Adapting a nanobody to a YgiT-type zinc finger domain protein

A site that mixes hydrophobic side chains, acidic groups and exposed strand backbone poses a chemical problem: a binder must cover the nonpolar surface while compensating polar groups for the water they lose. The target here, a YgiT-type zinc finger domain protein from Euryarchaeota, presents such a site to a nanobody. All structures and effects below are predicted, and none rests on a binding measurement.

Target sequence: MKCVICKHGELIPGVTSLLFEKNNSTVVIKSVPVHVCDNCGESYVPDETAEKIMALVESVEKQGIIIDVRNFSSEVPAVCS

Starting nanobody: EVQLVESGGGLVQAGGSLRLSCVASGIIVRGGAQAWYRQPPGNERDWVATISRRGTKYADSVKGRFTVSRDNAKNTLYLQMNSLEPEDTATYYCWDDIFKIWGQGTLVTVSS

Backbone model:
Amino acid sequence: MKCVICKHGELIPGVTSLLFEKNNSTVVIKSVPVHVCDNCGESYVPDETAEKIMALVESVEKQGIIIDVRNFSSEVPAVCS
Amino acid sequence: EVQLVESGGGLVQAGGSLRLSCVASGIIVRGGAQAWYRQPPGNERDWVATISRRGTKYADSVKGRFTVSRDNAKNTLYLQMNSLEPEDTATYYCWDDIFKIWGQGTLVTVSS
């Protein structure tokens, strides 16, 4: 897969730490699986991973938690209809 | 929901300056890459500038004339455009790499 920014590098697996803020909540998520361009070094969060992160950050904010630091979890709760 | 809203576009004469803003609402990401792109009339979207934790990068066509910056307290990405030329006429879009989203765009028209 080609890097969309530099258009020359290949995307390879990696991990990164990301910091998110929503209202009064700060969430640090470590070991987030990403793809990294081997030419320019840009990190790309896969769409499924980004969706999980958004849900986590909203949950932390709704709970009124000011600061939460955790490792990324690939575990996704089953959707019950 | 994360949303990006560009502003600051308009009509300007060649040699003039404009400053574009892109305000993000919702979840704020520190240290991610954000970028400006532009789409000239009838053409594809072209990369203009990127800001990330590694610094700033510019397309050759705008280097020395455009400056990208970011105000994290306001969650706002800026593009300062100086010495504008008619070929800079385009709809300018901001891009967030973490959330893979575009803004709606702001039109810049540079008249000769």

Numbering is sequential along each chain. Initially, the binder's CDR1 pairs with the target's strand backbone at L19 and E21, CDR2 meets target E42, and CDR3 lies against target F20, Y44, V45 and M54. Each step modifies the incumbent, the best design so far.

The binder is first changed by R54G, removing a CDR2 arginine that hydrogen-bonds to the target's C40 backbone, rests against G41 and forms a salt bridge with E42. No net effect on binding is predicted, and the incumbent stays. The variant cannot be placed reliably, but the arginine appears dispensable.

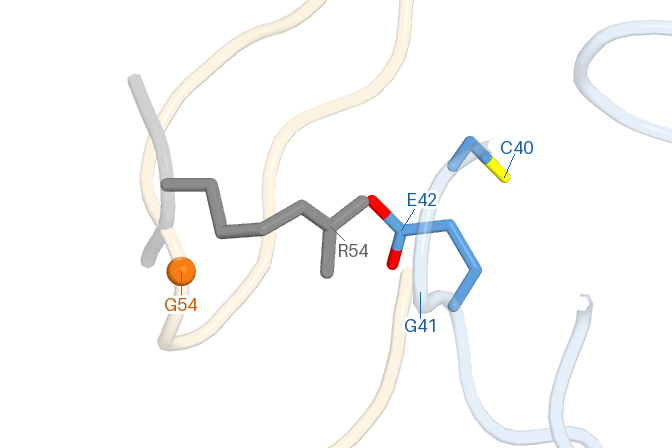
R54G beside target C40, G41 and E42, with the old side chain gray, the new residue orange and target residues blue. Each close-up shows one of several predicted models, with close polar atoms joined by dashes; some don't hold up in repeat predictions, and the text doesn't count them.

The next step tries I98D, at a CDR3 residue touching target V45. Modelled binding drops. The resulting pose is uncertain, though a carboxylate is plausibly costly in such nonpolar surroundings.

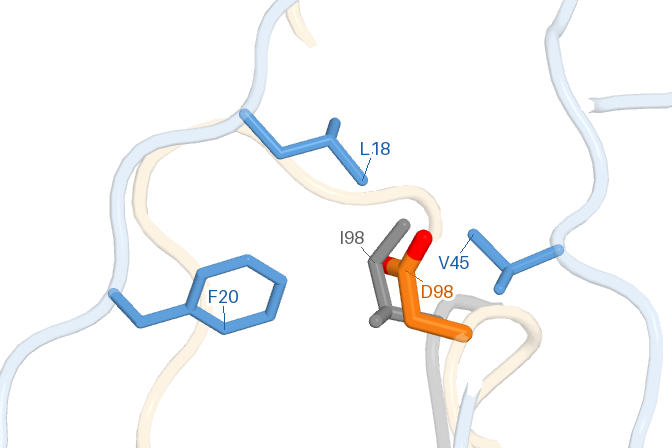
I98D with target L18, F20 and V45.

I98L/K100R replaces the same isoleucine and a lysine that grazes target Y44, V45 and D47. The predicted effect is neutral, and neither change is kept. Binder L98 touches target F20 and V45, while R100 bonds to the V45 backbone and pairs with D47. Contacts lost by binder R54 and F99 may offset these gains.

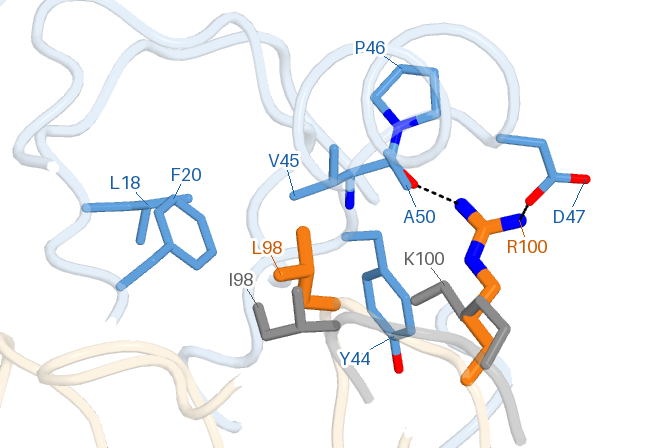
I98L/K100R with target residues including F20, V45 and D47.

I27L/V29L/R53N alters an isoleucine lying against target F20, K22, M54 and V57, a valine on F20, and an arginine skimming T16 and S17. What follows is a predicted impairment. No dependable pose emerges, and the three changes cannot be separated.

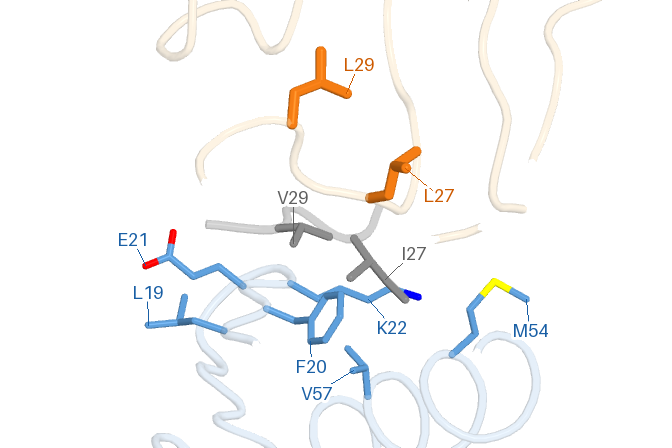
I27L/V29L with target residues including F20, K22, M54 and V57.

V29D puts an acid in place of the CDR1 valine touching target F20. Computed binding rises, making this the incumbent. D29 still touches F20, and binder I28 and R30 now settle against target E21. Removing the branched valine may let the loop sit closer to the strand.

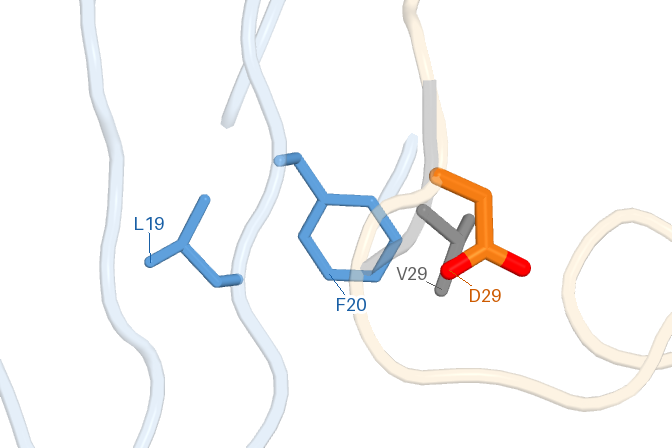
V29D with target L19 and F20.

I28P/G32L/F99S changes a backbone partner of target E21, a glycine just reaching L18, and a phenylalanine on F20 and M54. Against the incumbent, the effect is a large predicted reduction. The geometry is unresolved. Proline lacks a backbone NH and serine gives up an aromatic surface, so either could contribute, as could the added leucine.

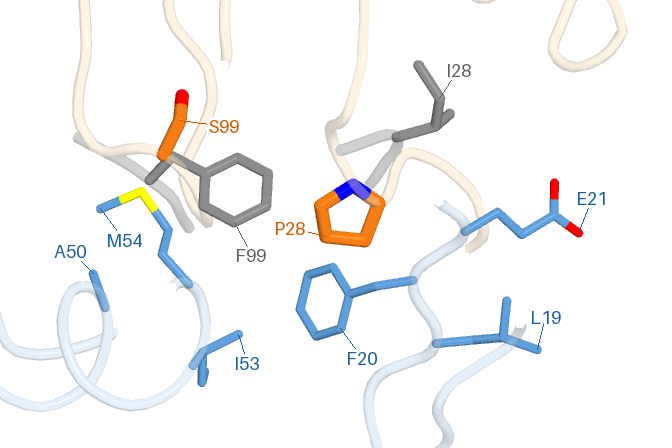
I28P/F99S, laid onto the earlier design's pose, with target residues including F20, E21 and M54.

The binder is next changed by R30F/I98T. R30 bonds to the target's L19 backbone and forms a salt bridge with E21, while I98 now touches target L18, F20 and V45. Enhanced binding is predicted, and both changes are carried forward. F30 keeps the backbone bond and covers target L19, F20 and E21; T98 touches only F20, and binder D97 gains a bond to the target's V45 backbone. The salt bridge seems unnecessary, although neither change can be credited alone.

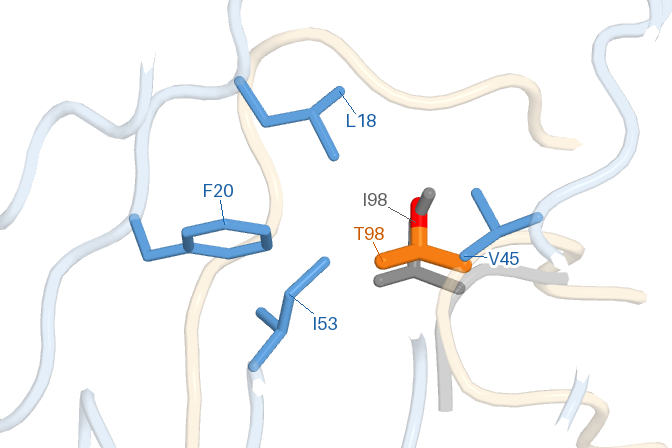
I98T with target L18, F20, V45 and I53.

D29A trims the aspartate lying against target F20. Binding rises in the model, and alanine is retained. It keeps that contact, while binder F30 leaves F20 and binder R54 gains contact with target E42. Since alanine surpasses aspartate, which surpassed valine, small size probably matters more here than negative charge.

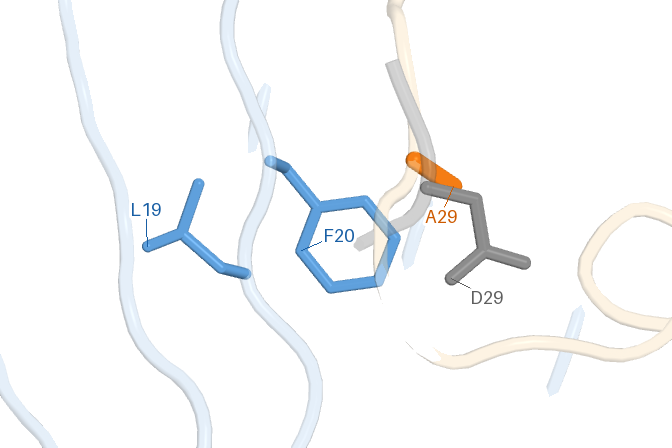
D29A with target L19 and F20.

I28E/S52I replaces the backbone partner of target E21 and a CDR2 serine that hydrogen-bonds to target E42. The computed effect is a severe reduction. Without a reliable pose the reasons are conjectural: one change brings an acid near an acid, and the other removes a hydroxyl from beside a carboxylate.

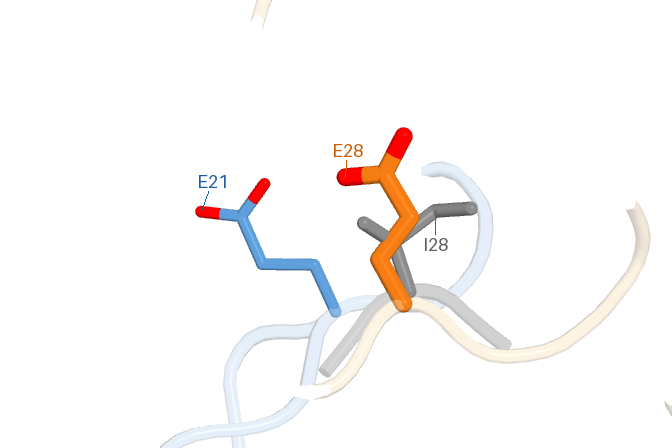
I28E with target E21.

F30K/G32F/T98F changes the phenylalanine on target L19 and E21, the glycine near L18, and the threonine on F20. Impaired binding is predicted. K30 forms a salt bridge with target E21, F32 covers L18 and V45, and F98 reaches the target helix at A50 and I53. However, binder R54 and K57 lose contacts with target E42, including the K57 salt bridge, which may outweigh the added packing.

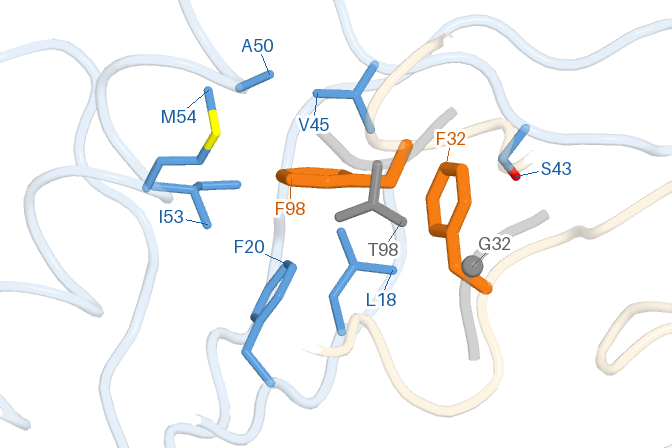
G32F/T98F with target residues including L18, F20, V45 and I53.

F30K/G31N/T98F repeats two of those changes and replaces the adjacent glycine, which also brushes target L18. Modelled binding drops sharply. K30 again pairs with target E21, F98 reaches the helix, and N31 bonds to the target backbone at S17 and L19. Binder I28 loses its backbone bond to E21, suggesting that disturbed strand pairing is part of the cost.

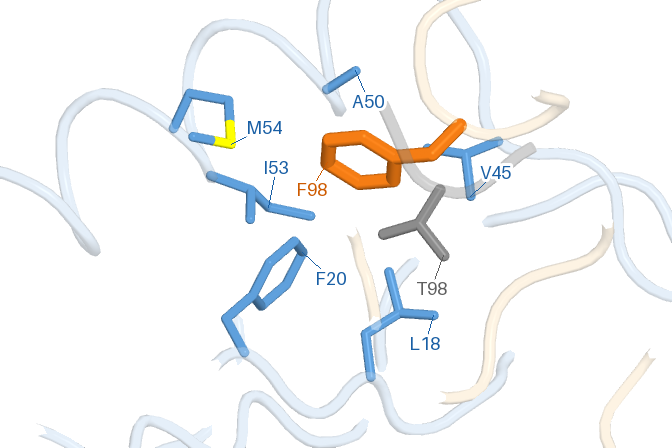
T98F with target L18, F20, V45, A50, I53 and M54.

S52T adds a methyl group to the serine bonded to target E42. The effect, judged against the incumbent, is a large predicted reduction. T52 touches E42 without the hydrogen bond, binder K57 loses its salt bridge to E42, and binder R53 loses its bond to the target's S17 backbone. The branch probably crowds a closely fitted polar network.

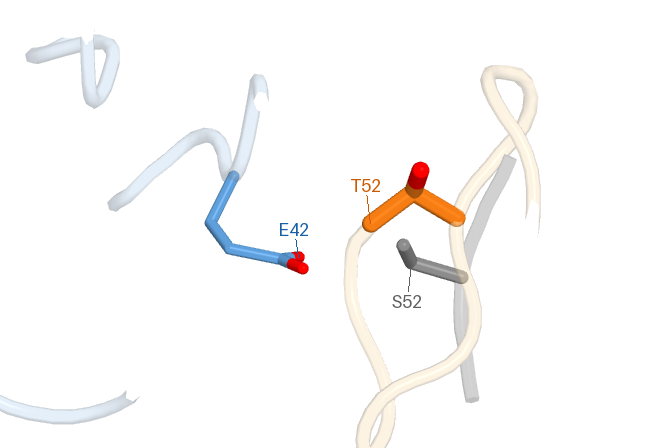
S52T with target E42.

The binder is then changed by T98F alone, at the threonine touching target F20. A severe impairment follows in the prediction. The ring spreads over target L18, F20, V45, A50 and I53, but binder K57 parts from target E42 and binder D97 from the V45 backbone. In this setting, accommodating the ring seems to displace polar contacts.

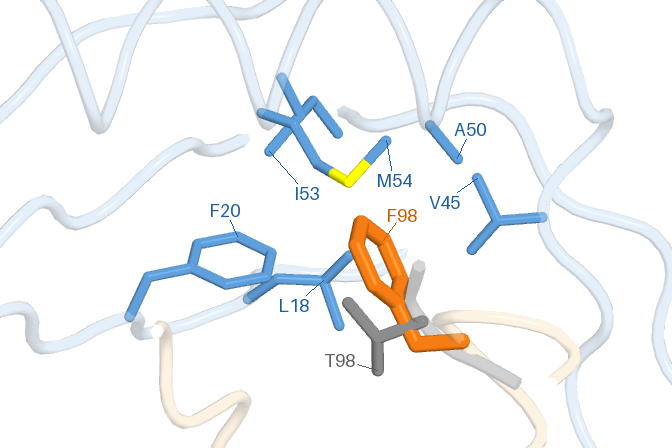
T98F with target residues including L18, F20, V45, A50 and I53.

G31N is tried by itself, at the glycine brushing target L18. Predicted binding drops. N31 again bonds to the target backbone at S17 and L19, and binder I28 again loses its bond to E21. This recurring exchange suggests that asparagine competes with the existing strand pairing.

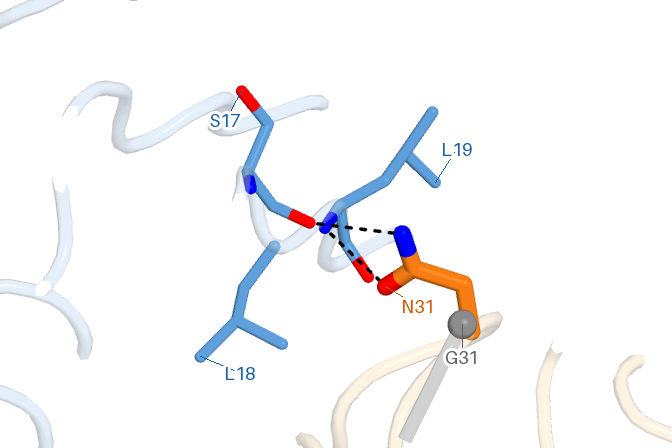
G31N with target S17, L18 and L19.

G32F/A33R/T98F enlarges the glycine near target L18, an alanine grazing E42, and the threonine on F20. The predicted effect is a large improvement, and all three enter the incumbent. F32 covers target L18 and V45, and F98 meets F20, V45, A50 and I53. R33 lies against target I5 and Y44, bonds to the S43 backbone and forms a salt bridge with E42. Arginine may supply the polar anchoring that lets the rings pay off, though this step does not isolate it.

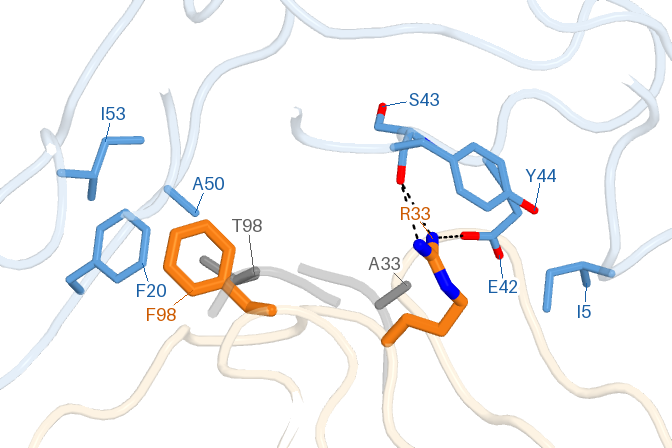
A33R/T98F with target residues including I5, F20, E42, S43 and Y44.

The binder is changed by R33Y, replacing that partner of target I5, E42, S43 and Y44. What follows is a large computed impairment, so arginine stays. Tyrosine touches target V4, I5 and Y44 but makes neither the salt bridge nor the backbone bond, and binder R53 loses its bonds to target T16 and S17. Bulk apparently cannot substitute for arginine's polar interactions.

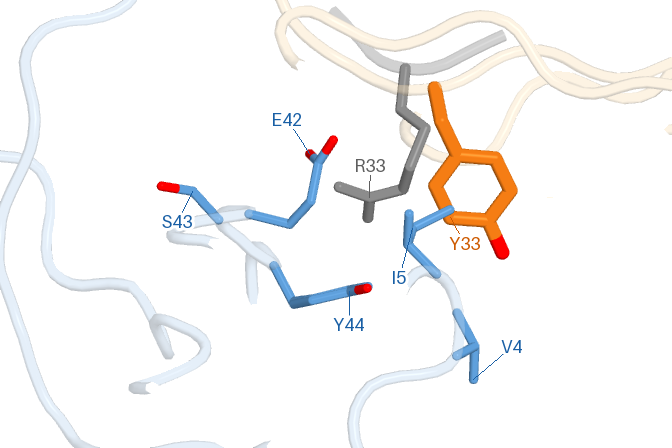
R33Y with target V4, I5, E42, S43 and Y44.

The best design overall carries V29A/R30F/G32F/A33R/I98F and is predicted to bind far better than the start, with a confidently modelled interface.

Final sequence: EVQLVESGGGLVQAGGSLRLSCVASGIIAFGFRQAWYRQPPGNERDWVATISRRGTKYADSVKGRFTVSRDNAKNTLYLQMNSLEPEDTATYYCWDDFFKIWGQGTLVTVSS

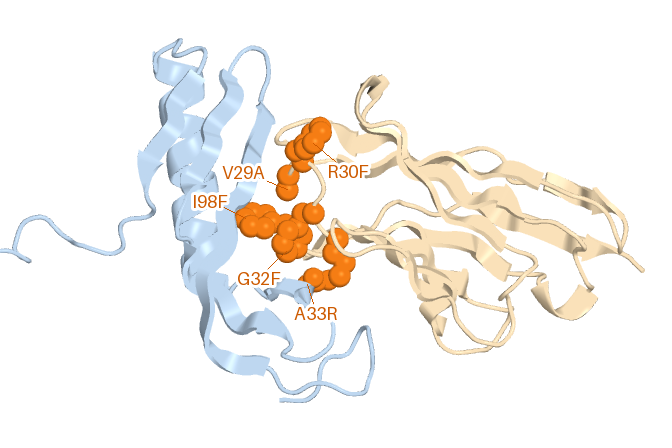
The final complex, with the target pale blue, the binder pale orange and side chains that differ from the start as orange spheres.

The predictions favor a binder that preserves backbone pairing from positions 28 and 30 to target E21 and L19, with a small residue at 29, phenylalanine at 30 and glycine at 31. Around target E42 they favor arginine at binder position 33 and serine at 52. Binder I27, F32, F98 and F99 cover the target's nonpolar strand and helix surfaces, although F98 is favored only in company with F32 and R33. The predictions disfavor an acid at 98, branching at 52, asparagine at 31, tyrosine at 33, and added packing that comes at the expense of strand pairing or the polar contacts with target E42.